The starting design is a 65-residue minibinder that lies against a strand and a helix of the ferric uptake regulation protein from Synechococcus elongatus.

Target sequence: MTYTAASLKAELNERGWRLTPQREEILRVFQNLPAGEHLSAEDLYNHLLSRNSPISLSTIYRTLKLMARMGLLRELDLAEDHKHYELNQPLKHHHHLICVSCSKTIEFKSDSVLKIGAKTSEKEGYHLLDCQLTIHGVCPTCQRSLV

Starting binder: MEITIPTSPSERYLSSYKKILRKTKGGNKDTQEMIAKFLLKVRRIMKKINPSLVKWLTLRMKMRK

Here is the predicted structure of the unmutated complex.
Amino acid sequence: MTYTAASLKAELNERGWRLTPQREEILRVFQNLPAGEHLSAEDLYNHLLSRNSPISLSTIYRTLKLMARMGLLRELDLAEDHKHYELNQPLKHHHHLICVSCSKTIEFKSDSVLKIGAKTSEKEGYHLLDCQLTIHGVCPTCQRSLV
Amino acid sequence: MEITIPTSPSERYLSSYKKILRKTKGGNKDTQEMIAKFLLKVRRIMKKINPSLVKWLTLRMKMRK
Repeated sequence: MTYTAASLKAELNERGWRLTPQREEILRVFQNLPAGEHLSAEDLYNHLLSRNSPISLSTIYRTLKLMARMGLLRELDLAEDHKHYELNQPLKHHHHLICVSCSKTIEFKSDSVLKIGAKTSEKEGYHLLDCQLTIHGVCPTCQRSLV
Repeated sequence: MEITIPTSPSERYLSSYKKILRKTKGGNKDTQEMIAKFLLKVRRIMKKINPSLVKWLTLRMKMRK
């Protein structure tokens, strides 16, 4: 589901959260990312620094966690030490296959994962915001290197 | 509410139903059992296709009341 700017602001206000100019700038960075790309907190820090809009790393960590908790961003469980984030598009849920050797990442969709997510939310009496499956494996290229 | 399964390389294999249940965070017991059965099924299917291809799985769900 994609929100309009006015509908997003209204929904955040109902939850007692304000979309400050700083938070808007961060959201805009994610809105402008090419499809399939994601950022860590450090990536975002460096991006903003390069554009003369520095925001402290601690503020970025707090903001990213808040935006993920609210469903604006999707927090990704990749093999890296740091979490990555992307814009949350609930109707376009996708999952990740990552090569633990070369870090190549492939996005995929799965009806079975979507079904378990829907079943879980129904049993708990909740609305599903996100359901992520991450598969950690070895890509074909790296498998050939092991021979 | 958030339901998660381990993401650490040191926990790289889902070894048994009981181990998955102990590591599942969030949700009630019936929900955790349903998710554990699903993940064992996914693991079994993937091992049948290529035992070397998959090292471990992470599942994460976020929900709002």

The binder's second strand, Lys55 to Arg64, pairs backbone to backbone with the target strand that runs from His127 to Gly137. The binder's second helix rests Thr31, Met34 and Phe38 on the target helix spanning Ser112 to Glu124. All structures here are modelled, so every effect on binding is a prediction, not a measurement. Each mutant is made from, and compared with, the baseline, meaning the best design so far.

## Mutant 1

For binding, is W56Y+K62R+R64V an upgrade or a downgrade?

Neither; it is predicted to be a sideways move, and the baseline stays. The binder's Arg62 trades a hydrogen bond to the backbone of target Ala68 for a salt bridge with target Glu75. Its Val64 gives up the salt bridge to target Glu11 but removes a positive charge beside target Arg15, while its Tyr56 keeps target His136 and loses target Val100. Gains and losses may cancel.

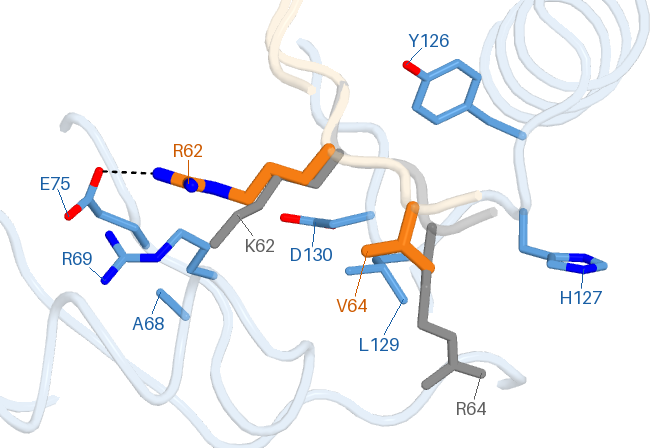
K62R and R64V near target Ala68, Glu75 and Leu129, with old side chains gray, new ones orange and target residues blue. The close-ups each come from a single predicted structure, whose polar contacts are dashed; the text follows the consensus of the predictions, so the two can differ.

## Mutant 2

Would T7N+R64H+K65H be worth keeping?

Probably not; predicted binding seems to decline. The binder's Asn7 gains a hydrogen bond to target Asp77, and its His65 still lies against target Tyr126. Its His64 loses the salt bridge to target Glu11, but the previous mutant tolerates that loss, so the contacts offer no clear cause.

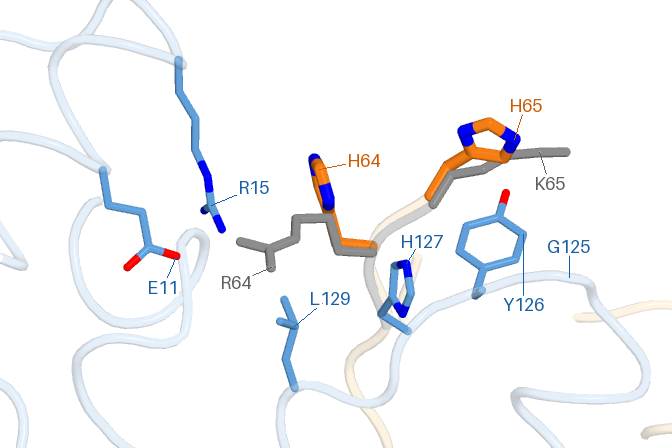
R64H and K65H with target Glu11, Arg15, Tyr126 and Leu129.

## Mutant 3

Would W56Y+R64V compromise the binder's hold?

Unlikely; the modelled hold stays about the same, and so does the baseline. Both positions keep their backbone hydrogen bonds, to target His136 and His127 respectively. Strand pairing uses main-chain atoms, and tyrosine and valine both suit strands, which may explain the tolerance.

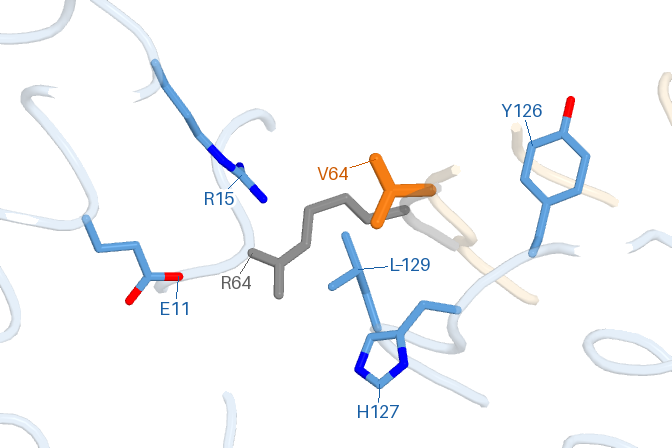
R64V with target Glu11, Arg15, His127 and Leu129.

## Mutant 4

Is M1R+G27Y a better binder than the baseline?

Yes, it is predicted to bind better and becomes the baseline. The binder's Gly27 only grazes target Glu124, whereas tyrosine settles against both Thr120 and Glu124 on the target helix. Its Arg1 loses methionine's contacts with target Glu124 and Tyr126. Added packing at position 27 is a plausible cause, though neither mutation is tested alone.

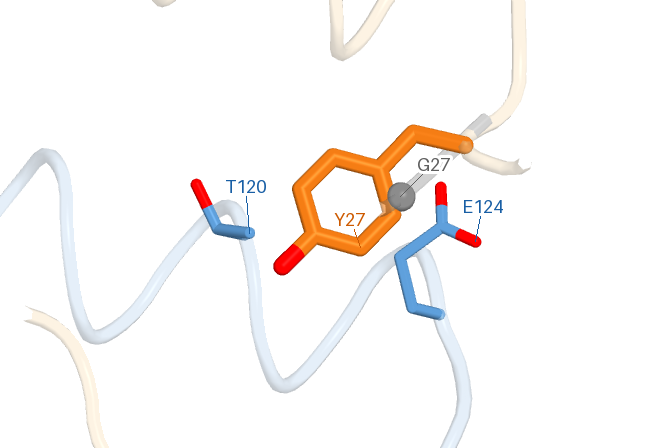
G27Y beside target Thr120 and Glu124, with the old binder laid onto the new pose.

## Mutant 5

Is N28K+V42G+R64E an upgrade or a downgrade?

A large predicted downgrade. The binder has no reliable placement, so only the old contacts offer clues. Its Asn28 hydrogen-bonds to target Lys123 and Glu124, and lysine may fit poorly there. Glycine at position 42 could destabilize the binder's helix, and position 64 reverses charge. Any of these may contribute.

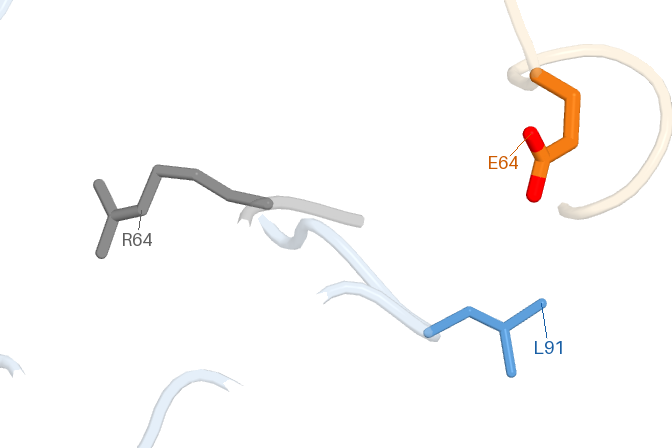
R64E near target Leu91, with the old binder laid onto the new pose.

## Mutant 6

If F38S+T58S+R60H+K65W were adopted, would it be worth keeping?

No, computed binding falls sharply, and the complex has no dependable arrangement. In the baseline, the binder's Phe38 covers target Ser112, Val113 and Ile116, and its Arg60 forms a salt bridge with target Glu75. Small, polar serine and mostly neutral histidine are unlikely to fill those roles, although the four mutations cannot be separated.

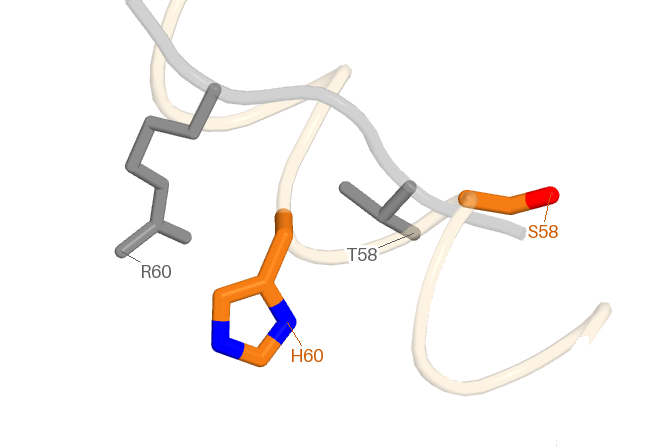
R60H and T58S, with the old binder laid onto the new pose.

## Mutant 7

Would Y27L+W56Y+K62R+R64V loosen the hold on the target?

Unlikely; the hold is expected to tighten slightly, and all four mutations carry forward. The binder's Leu27 stays against target Glu124, its Tyr56 keeps target His136, and its Arg62 gains a salt bridge with target Glu75. Its Val64 rests on target His127 and Leu129 with no charge to repel target Arg15. The last three mutations are neutral together in mutant 1, but the baseline differs, so Y27L cannot simply take the credit.

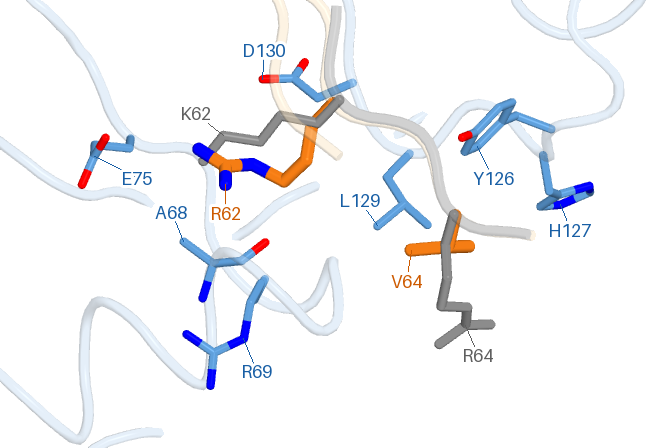
K62R and R64V with target Ala68, Glu75, His127 and Leu129.

## Mutant 8

Does L53P+K65R bind better than the baseline?

No, they are predicted to be on par, and the baseline stands. The binder's Pro53 loses the backbone hydrogen bond with target Val138, and its Arg65 only brushes target Tyr126. New contacts elsewhere, including binder Val42 against target Leu133, may compensate.

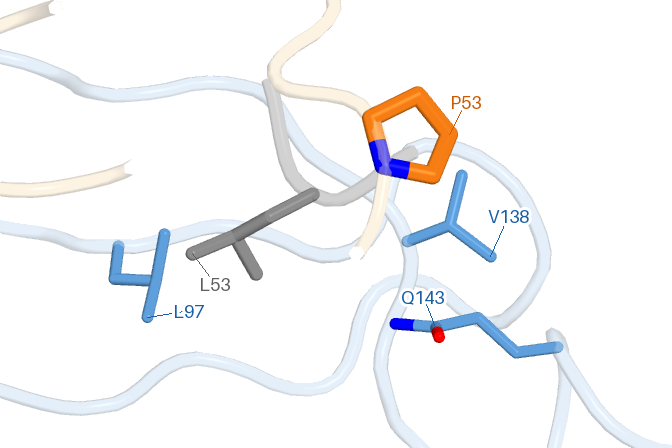
L53P with target Leu97, Val138 and Gln143.

## Mutant 9

Is S52N+V64I a step up or a step down for binding?

A predicted step down. The binder sits differently: its Asn52 meets target Pro90 and Leu91, while its Ile64 touches target Arg15 and no longer pairs with target His127. Losing that pairing may be costly, but the contacts do not explain why such mild mutations move the binder.

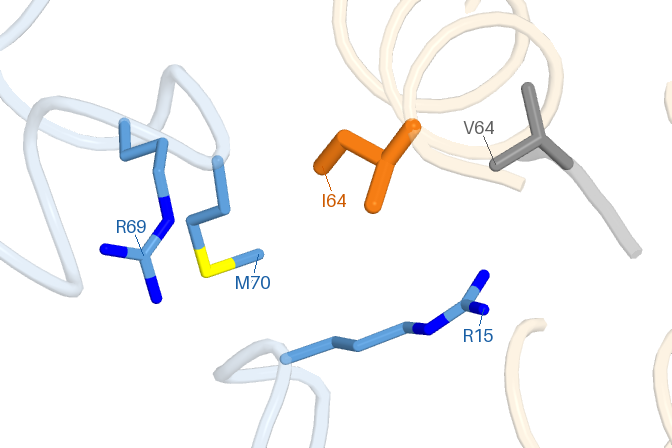
V64I near target Arg15, Arg69 and Met70, with the old binder laid onto the new pose.

## Mutant 10

Would T31S+F38L be worth adopting?

Probably not; modelled binding appears to weaken. The binder's Ser31 keeps the hydrogen bond to target Glu124 but, lacking threonine's methyl group, stops packing against that residue and target Thr120. Its Leu38 reaches target Val113 and Ile116 but no longer target Ser112. Both side chains shrink, suggesting that coverage of the target helix matters.

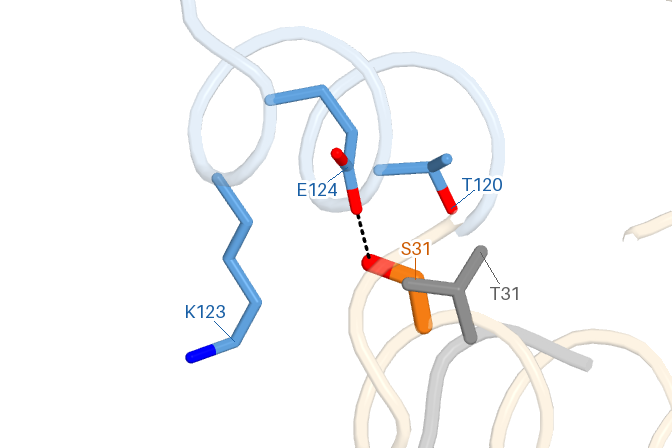
T31S with target Thr120, Lys123 and Glu124.

## Mutant 11

Would I35Y+L39I+M61F+K65Y compromise the hold?

Yes, the predicted hold weakens. The binder's Phe61 gains target Val113, Ile116 and Gly117 but leaves target Thr120, which its Tyr35 now touches. Elsewhere, binder Asn28 and Thr31 lose some contact with target Glu124, and binder Met46 leaves target Ile135. The bulky rings may displace their neighbours, so new contacts need not mean a better fit.

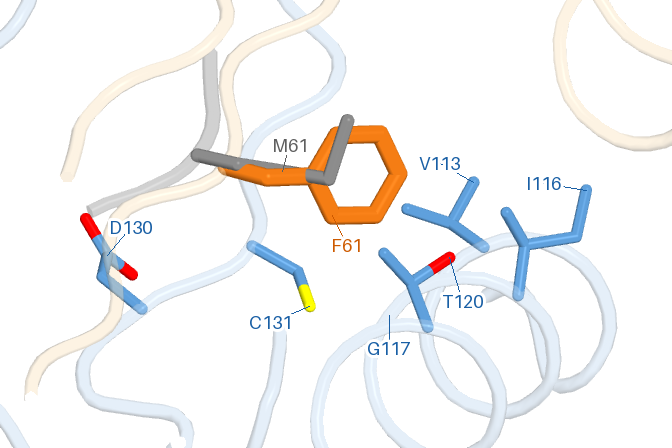
M61F with target Val113, Ile116, Gly117, Thr120 and Cys131.

## Mutant 12

Is L27K+M63R a better binder than the baseline?

No, it is predicted to be far poorer, with no trustworthy bound structure. In the baseline, the binder's Met63 nestles among target Thr120, Ser121 and Tyr126, and its Leu27 leans on target Glu124. Burying arginine's charge in methionine's uncharged niche is probably expensive, though the lysine may share the blame.

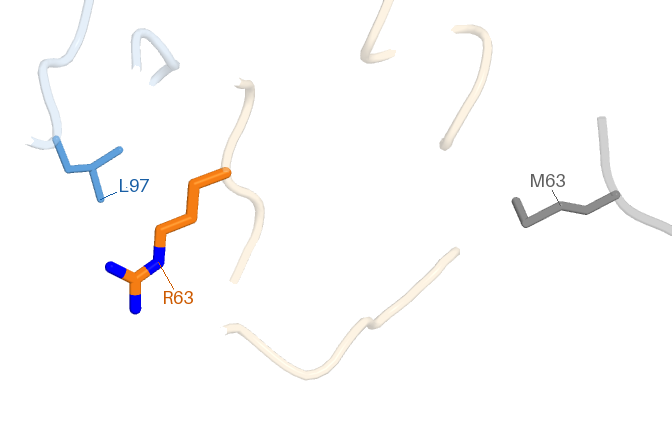
M63R near target Leu97, with the old binder laid onto the new pose.

## Mutant 13

For binding, is N28S+M34D+K65R an upgrade or a downgrade?

A slight predicted upgrade, and it becomes the baseline. The binder's Asp34 exchanges methionine's packing for salt bridges with target Lys119 and Lys123, a helical turn apart. Its Ser28 retains hydrogen bonds to target Glu124, while its Arg65 only skims target Tyr126. Matching the lysines' charge may help, but that effect is not isolated.

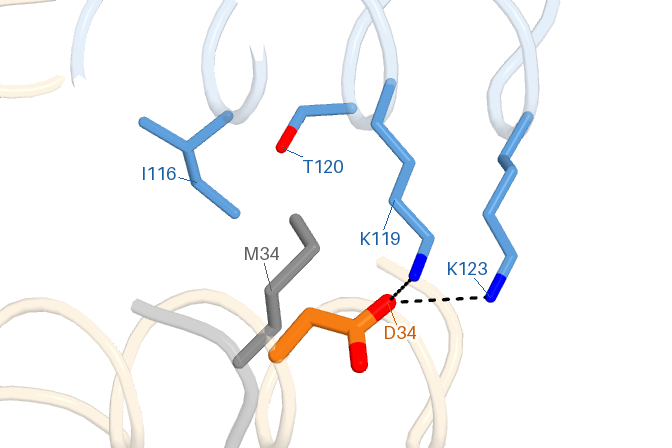
M34D with target Ile116, Lys119, Thr120 and Lys123.

## Mutant 14

If I35E+M63Q were adopted, would it be worth keeping?

No, predicted binding drops steeply, and the binder's position becomes uncertain. In the baseline, its Ile35 touches target Ile116 and its Met63 fills the niche by target Tyr126. Both replacements are polar and presumably costly to bury. This echoes mutant 12, though Met63 changes alone in neither.

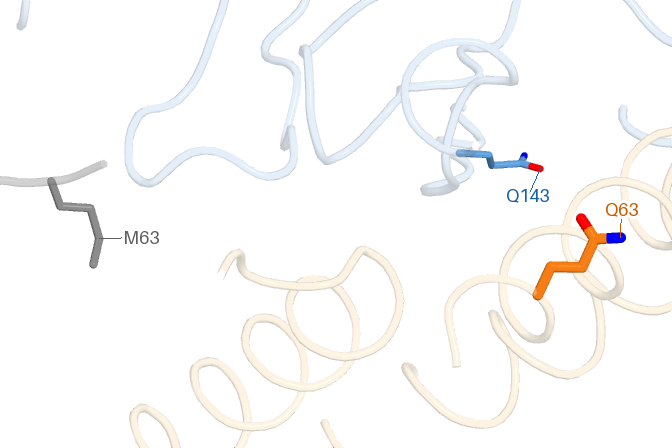
M63Q near target Gln143, with the old binder laid onto the new pose.

## Mutant 15

Would D30E+L53P weaken the binder's grip?

Unlikely; the computed grip hardly changes, and the baseline is kept. The binder's longer Glu30 reaches target Lys123 for a salt bridge, and here its Pro53 preserves the backbone hydrogen bond with target Val138. The bridge may add little because binder Asp34 already pairs with that lysine.

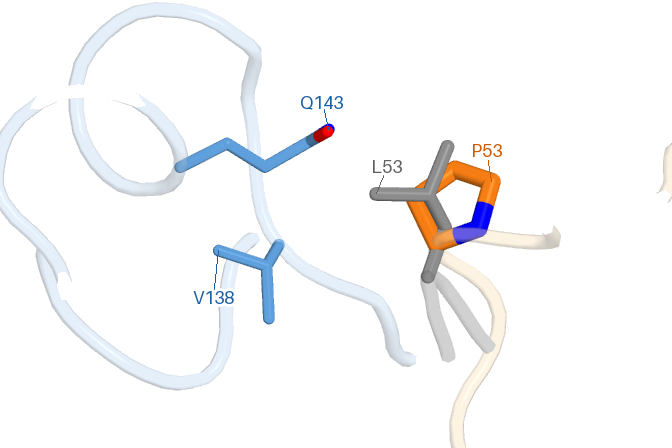
L53P with target Val138 and Gln143.

## Mutant 16

Does D34L+L53R make a better binder than the baseline?

No, the predictions put them level, so neither mutation is kept. The binder's Leu34 swaps the salt bridges for packing against target Ile116 and Lys119, and its Arg53 adds a hydrogen bond to target Gln143. Either packing serves about as well as charge at position 34, or the mutations offset each other.

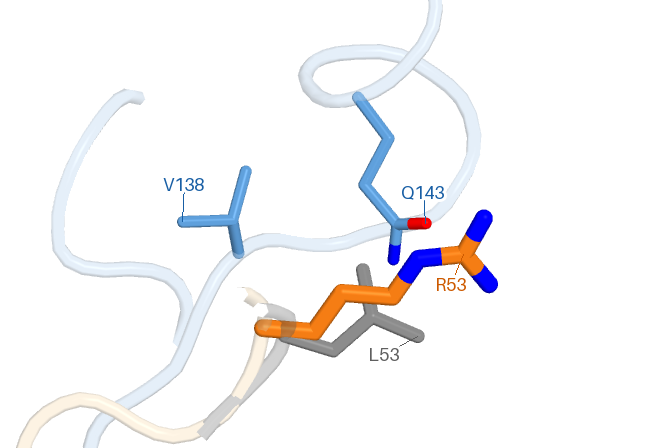
L53R with target Val138 and Gln143.

## The best design and what the target wants

Mutant 13 is the best overall, carrying M1R+G27L+N28S+M34D+W56Y+K62R+R64V+K65R. It is predicted to bind far better than the start, with moderate confidence in the modelled interface.

Final binder: REITIPTSPSERYLSSYKKILRKTKGLSKDTQEDIAKFLLKVRRIMKKINPSLVKYLTLRMRMVR

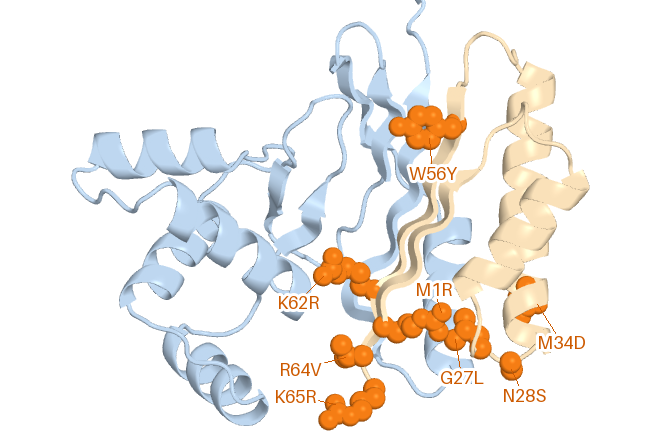
The whole final complex, with the target pale blue, the binder pale orange and side chains that differ from the start as orange spheres.

The predictions favor a binder strand that pairs along target His127 to Val138. Along it, they accept tryptophan or tyrosine at binder position 56 and valine at 64, and retain arginine at 60 opposite target Glu75. Flexible, nonpolar methionines at 61 and 63 appear to suit the space between the target's strand and helix.

Against the target helix, they favor leucine or tyrosine at binder position 27, a small hydrogen-bonding residue at 28, threonine at 31, isoleucine at 35 and phenylalanine at 38. Position 34 can offer either an acid to the target's lysines or nonpolar packing, and loop position 53 tolerates varied side chains.

Because the mutations come in groups, the warnings are inferences: avoid polar or charged residues at binder positions 35 and 63, bulky rings at 35 and 61, smaller side chains at 31 and 38, and glycine within the binder's second helix.